# Minibinder variants against a Bacillales Nudix hydrolase domain

The target is a Nudix hydrolase domain-containing protein from Bacillales, and the sequence used may cover only one domain. The site spans several strands and neighbouring loop and helix residues, where aromatic side chains lie among polar and charged ones.

Target sequence: MTRQKNIVYNVLLNETRDQVLMVKNIGPSYSYYTLPGGTVEAGETLPEAAVREAKEETGYDVAVGELLHVSEAFFPQVDEHCLFFFFQSEIRGGELGTMFPDEIEEISWVTISDAVQFMNLSKEYEQILTTQQTIPYVFNGQITH

The binder is a helical minibinder of 63 residues.

Starting sequence: SYRDYLDDPKFQEAADTVQRLIRMYKAGETGQDAFEIFNRMNQVAKHAGFELSDVLALVAARQ

Modelled complex:
């Protein structure tokens, strides 16, 4: 049975807008980089998950803006169907530090080109992350009627 | 074909590691998502000198 999951990522640019914040995860064989983010939990909106994951992984309080990109993949090896939501986010406070020091080795600014390579993203992601063109995200609340 | 590499101990070791990653993920023993596990599997294959598709073919054949 294929399970459906939603994953959120925070795209956080530095002041010069040529680098994004990334998390270097400790792996059993090799470390690997991801954008701050993770799986949306039951009862969370997409922005709530993005705020939570940024805080847990980086220590930063973020404001979550609009969508940069949505991608979709099937991972038959683990029987999952995933939607990935890339949010334009901004650091608004907090202090650098992770709640998971046994799982996260480093939090660092990485060039957009390297970030795309590290996450095995297709080449068009360089343009997506560089241009920062967005589409609206709308939360319509609970629909009771 | 993955069959070209069956006698290579690095290929067998890469398949062992990838198979273990899949089992740990399915058992809920990691907090990672599917994209993270896929990237870890790809890194294991690449480090050993193989394409992930060939490694996964061996893992599938072991079932």
């Amino acid at each position: 049975m294929t399970r459906q999951k939603n994953i959120v990522y925070n795209v956080l640019l530095n002041e010069t807008r040529d680098q994004v914040l990334m998390v270097k995860n400790i792996g059993p064989s090799y470390s690997y980089y991801t954008l701050p983010g993770g799986t949306v939990e039951a009862g969370e909106t997409l922005p709530e998950a993005a705020v939570r994951e940024a805080k847990e992984e980086t220590g930063y309080d973020v404001a979550v803006g609009e969508l940069l990109h949505v991608s979709e993949a099937f991972f038959p090896q683990v029987d999952e169907h995933c939607l990935f939501f890339f949010f334009q986010s901004e650091i608004r406070g907090g202090e650098l530090g992770t709640m998971f020091p046994d799982e996260i080795e480093e939090i660092s600014w990485v060039t957009i080109s390297d970030a795309v390579q590290f996450m095995n993203l297709s080449k068009e992601y360089e343009q997506i992350l560089t241009t920062q063109q967005t589409i609206p995200y709308v939360f319509n609340g609970q629909i009771t009627h | 074909s993955y069959r070209d590499y069956l006698d290579d101990p690095k290929f067998q070791e890469a398949a062992d590691t990838v198979q273990r990653l899949i089992r740990m993920y399915k058992a809920g023993e990691t907090g990672q998502d599917a994209f993270e596990i896929f990237n870890r599997m790809n890194q294991v294959a690449k480090h050993a000198g193989f394409e992930l598709s060939d490694v996964l073919a061996l893992v599938a054949a072991r079932q």

All structures and binding outcomes here come from prediction, and none is measured. Each variant in the series is made from the working design, the best so far, and ranked against it.

## 1. Q32I and R40D

In the starting binder, loop residue Q32 hydrogen-bonds to target Y32, and R40 in helix 3 rests against target P28 and Y32. Substituting both gives a predicted gain, and this becomes the working design. I32 touches target P28, while D40 hydrogen-bonds to target S29 and to the backbone of S29 and Y30. A short carboxylate plausibly suits this loop's backbone amides, but this comparison cannot separate the two substitutions.

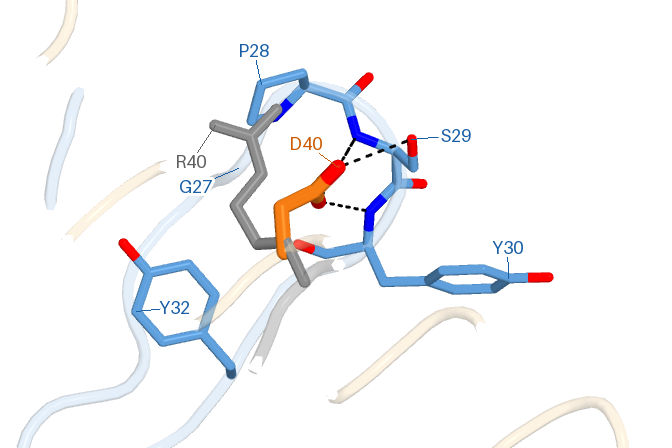
R40D beside target G27, P28, S29, Y30 and Y32, with the old side chain gray, the new one orange and target residues blue. Dashes in these pictures mark polar contacts in a single prediction; some don't hold up in repeat predictions, and the text doesn't count them.

## 2. F38W

F38W enlarges a helix 3 ring that lies against target F75. Computed binding is about the same, and F38 stays. Tryptophan also meets F75, and its extra bulk appears to find no new partner.

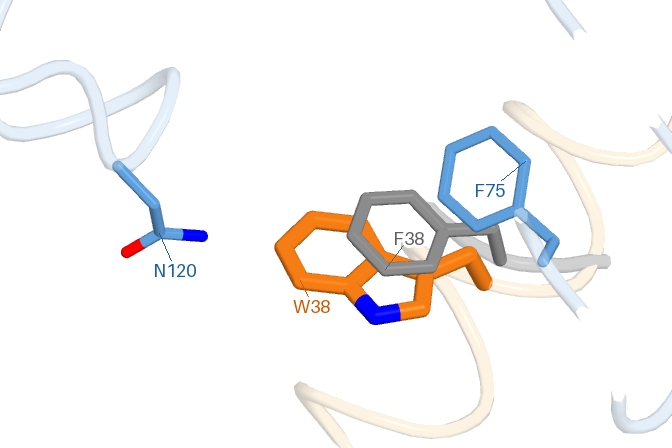
F38W with target F75 and N120.

## 3. F35M

Binder F35, in helix 3, contacts the target strand residues Y9 and F84. Methionine here is predicted to be harmless but is not adopted. It keeps F84 and loses Y9, suggesting that a flexible hydrophobic chain can largely stand in for the ring.

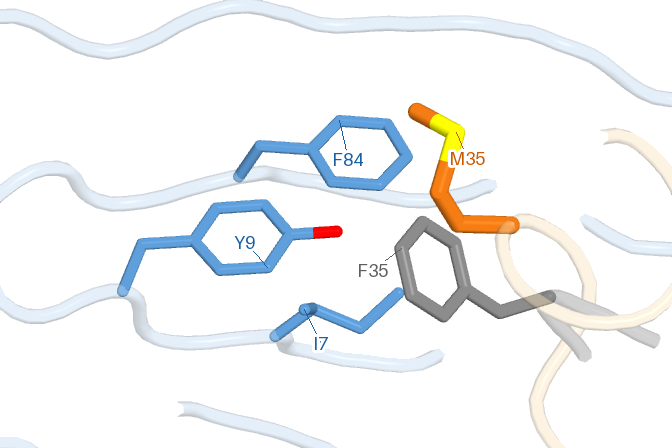
F35M with target I7, Y9 and F84.

## 4. L21T

L21T puts a smaller, more polar residue where helix 2 touches target P28. Expected affinity hardly moves, so L21 remains. Threonine still reaches P28, which may be all this position needs. Elsewhere, binder D33 trades its hydrogen bond to target T39 for contact with target I7.

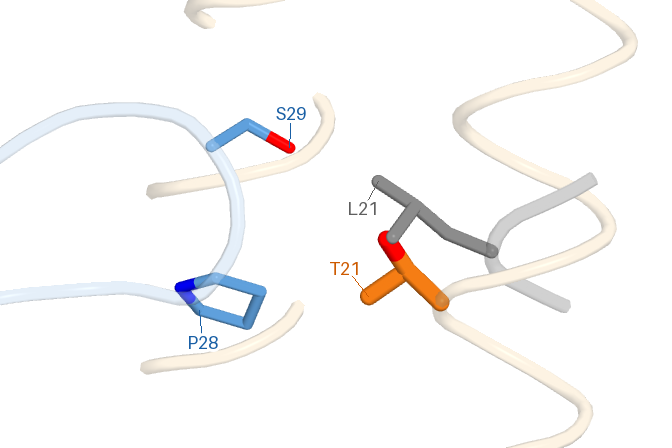
L21T with target P28 and S29.

## 5. D33N and F38P

This design alters binder loop residue D33, which hydrogen-bonds to target T39, together with F38, which sits on target F75. The predicted loss is large, and both substitutions are dropped. The binder cannot be placed reliably, so its new contacts are unknown. Proline may disrupt helix 3, although a contribution from D33N cannot be excluded.

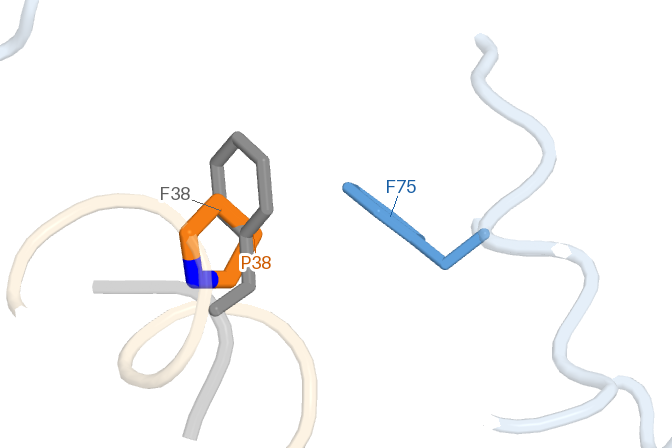
F38P with target F75.

## 6. Y25S

Y25 in binder helix 2 touches target V78 and hydrogen-bonds to target E80. With serine in its place, predicted binding holds steady, and the working design is unchanged. S25 keeps only the V78 contact, so the ring and its hydrogen bond seem to offer little net benefit.

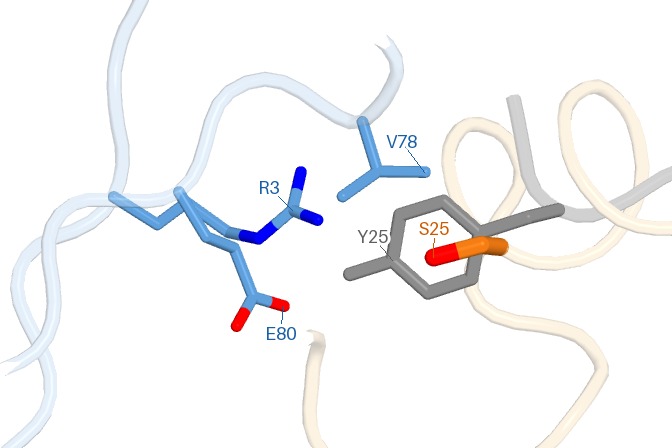
Y25S with target R3, V78 and E80.

## 7. N39G

N39G removes a helix 3 side chain that leans on target Y32. The substitution is predicted to be neutral and is not kept. Glycine only grazes Y32, but binder F35 gains contact with target T34, and binder E36 makes a backbone hydrogen bond to target Y32. These additions may offset what is lost.

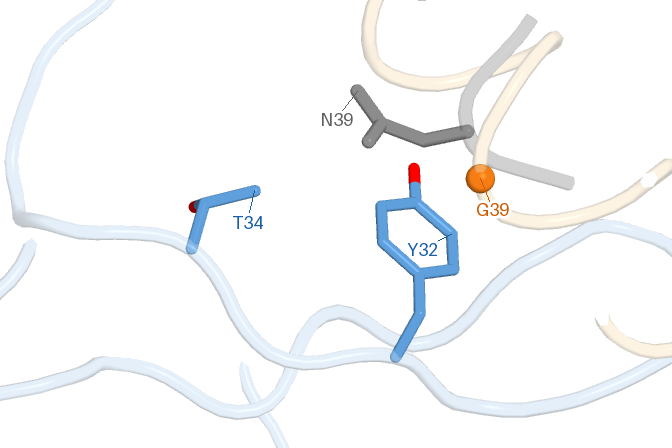
N39G with target Y32 and T34.

## 8. A60Q

A60, in binder helix 4, has no consistent contact with the target. Glutamine leaves computed binding essentially level, and alanine is retained. The longer side chain also finds no lasting partner, probably because the position lies outside the interface.

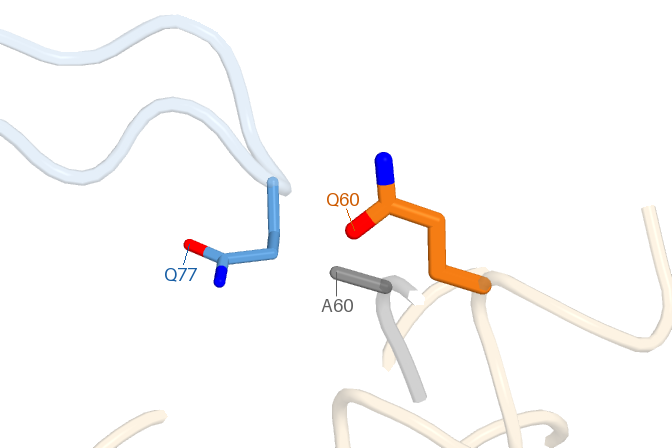
A60Q with target Q77.

## 9. Y25T

Threonine now replaces binder Y25, the partner of target V78 and E80. This variant is predicted to bind more tightly and becomes the working design. T25 keeps V78, gives up E80 and forms a backbone hydrogen bond to target R3. Binder I22 also reaches V78, while binder D33 loses its bond to target T39. Since serine gives no predicted gain, threonine's branched shape may matter as well as its small size.

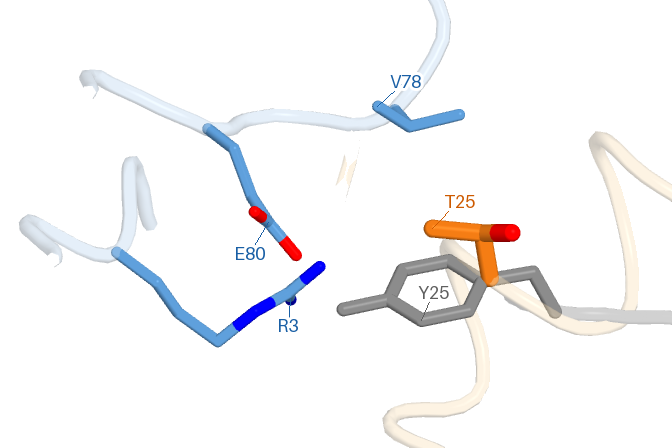
Y25T with target R3, V78 and E80.

## 10. I32Q

I32Q restores the starting residue in the binder loop, where isoleucine touches target P28. Computed binding goes up, and the substitution is carried forward. Q32 again hydrogen-bonds to target Y32. Binder D40 settles against target Y30, losing P28 and one bond to S29 but keeping those to the loop backbone. The result suggests that R40D drives the predicted gain in design 1, although position 25 has changed since.

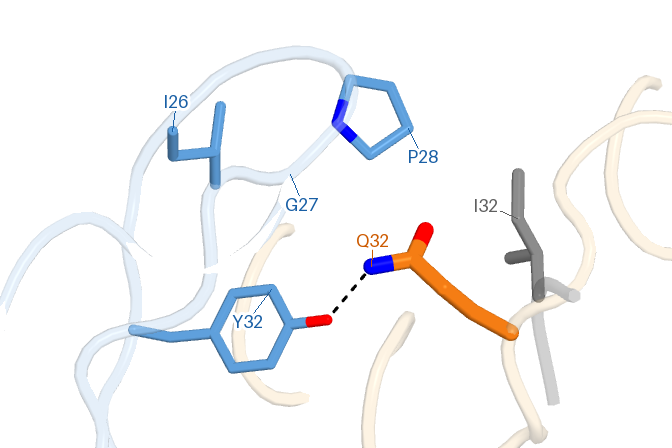
I32Q with target I26, G27, P28 and Y32.

## 11. G31R

G31R adds a long, positive side chain at a binder loop position with no regular target contact. It is expected to reduce affinity sharply, so G31 stays. R31 forms a salt bridge with target E103, but binder F35 loses target Y9, and binder D40 no longer lies against target Y30 and Y32. The loop may need glycine's flexibility to seat helix 3.

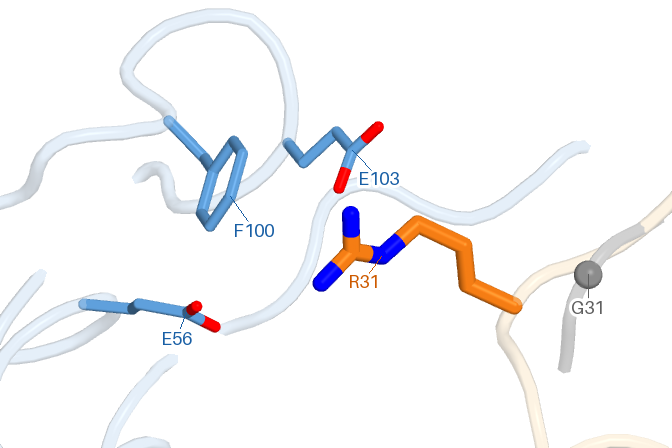
G31R with target E56, F100 and E103.

## 12. E36D

E36D shortens an acidic helix 3 residue that contacts target Y32. No appreciable change in affinity is predicted, and E36 is kept. Aspartate preserves both the charge and the contact, so length appears to matter little here.

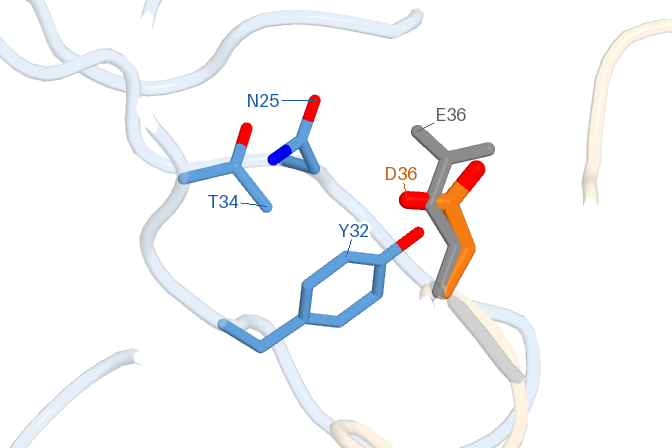
E36D with target N25, Y32 and T34.

## 13. T25Y

Tyrosine returns in place of binder T25, which touches target V78 and makes a backbone hydrogen bond to target R3. The design is predicted to bind far more weakly, and T25 remains. Y25 hydrogen-bonds to target K5 and E80, but the R3 bond disappears, as do the backbone bond between binder A34 and target E80 and the packing of binder N39 against target Y32. The bulky ring may shift helix 3, outweighing its own new bonds.

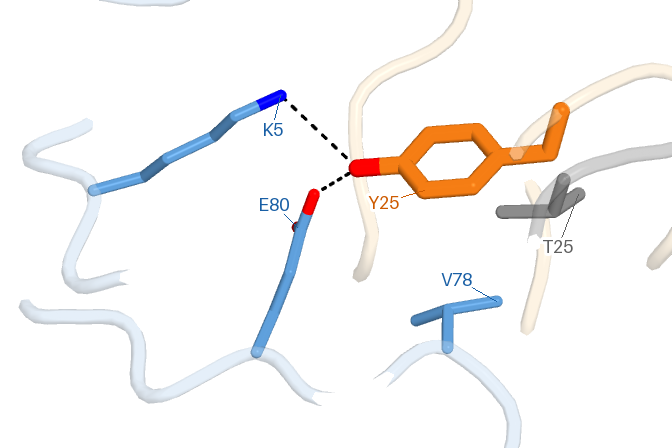
T25Y with target K5, V78 and E80.

## 14. D33T

Binder loop residue D33 now rests on target I7. Changing it to threonine is predicted to be harmful, and aspartate stays. T33 touches I7 too, so the contacts do not explain the result.

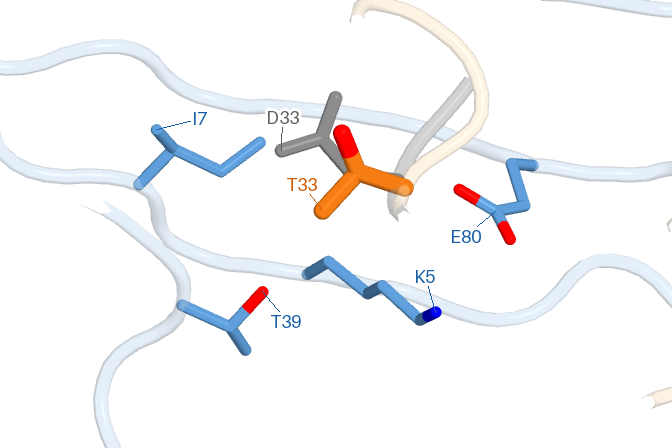
D33T with target K5, I7, T39 and E80.

## 15. I37W

I37W places a large ring at a helix 3 position that only brushes target P28. Computed binding goes down, and the substitution is set aside. W37 reaches target F75, Q77 and V78, while binder F38 loses target Q77 and binder D40 loses its packing and backbone bond with target S29. Making room for tryptophan probably draws the helix away from that loop residue.

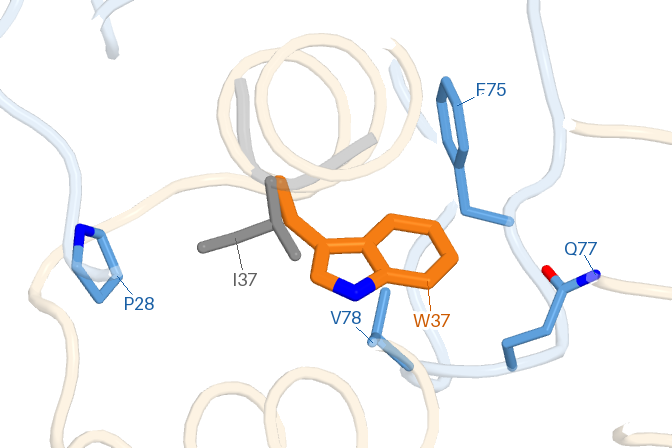
I37W with target P28, F75, Q77 and V78.

## 16. I22F and D33A

I22F enlarges a helix 2 residue lying against target Q77 and V78, and D33A trims the loop residue on target I7. Together they give a large predicted loss, and neither is kept. No dependable bound arrangement emerges. Crowding at position 22, removal of the aspartate, or both could be responsible.

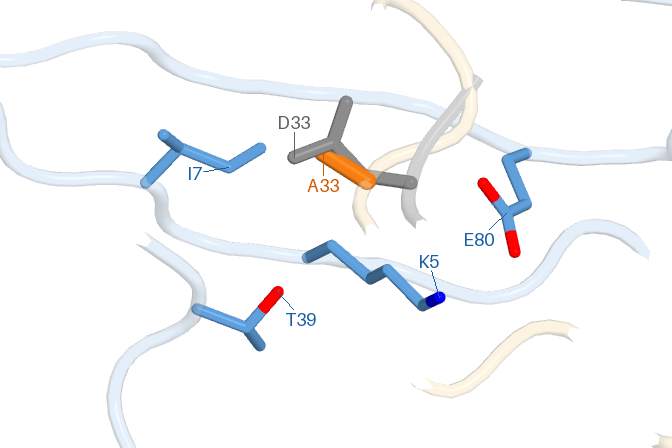
D33A with target K5, I7, T39 and E80.

## 17. N39L

Binder N39, in helix 3, now touches target Y32 and hydrogen-bonds to target N120. Leucine is expected to enhance affinity and enters the working design. It gives up the hydrogen bond and nestles against target Y32, M119 and N120. With glycine neutral in an earlier background, the likely reading is that asparagine adds little, whereas a nonpolar side chain fills this partly hydrophobic patch.

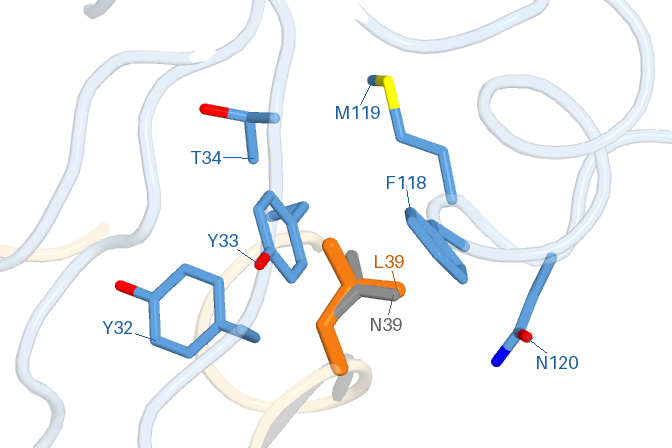
N39L with target Y32, Y33, T34, F118, M119 and N120.

## The final design and what the predictions favor

Design 17 is the best overall and is predicted to bind far more tightly than the start. It carries Y25T, N39L and R40D.

Final sequence: SYRDYLDDPKFQEAADTVQRLIRMTKAGETGQDAFEIFLDMNQVAKHAGFELSDVLALVAARQ

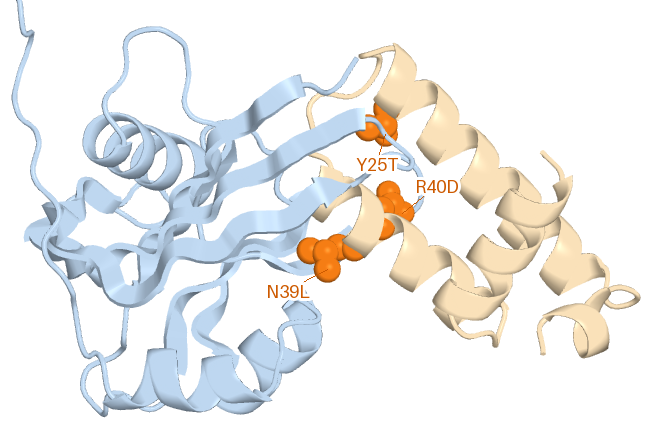
The final complex, with the target pale blue, the binder pale orange and side chains that differ from the start as orange spheres.

Binder helix 3 carries most of the confidently modelled interface. The predictions favor hydrophobic residues at 35, 38 and 39, which together cover target Y9, Y32, F75, F84 and M119. Methionine is tolerated at 35 and tryptophan at 38, and leucine is preferred at 39. Aspartate appears to suit position 40, where it bonds to the backbone of target S29 and Y30.

In helix 2 and the following loop, the predictions favor threonine at 25 beside target R3 and V78, glycine at 31, glutamine at 32 to bond with target Y32, and aspartate at 33. They disfavor tyrosine at 25, arginine at 31 and tryptophan at 37, all bulky residues that add contacts of their own while costing others along helix 3. Proline at 38 and phenylalanine at 22 also warrant caution, although each is tested only alongside a substitution at 33.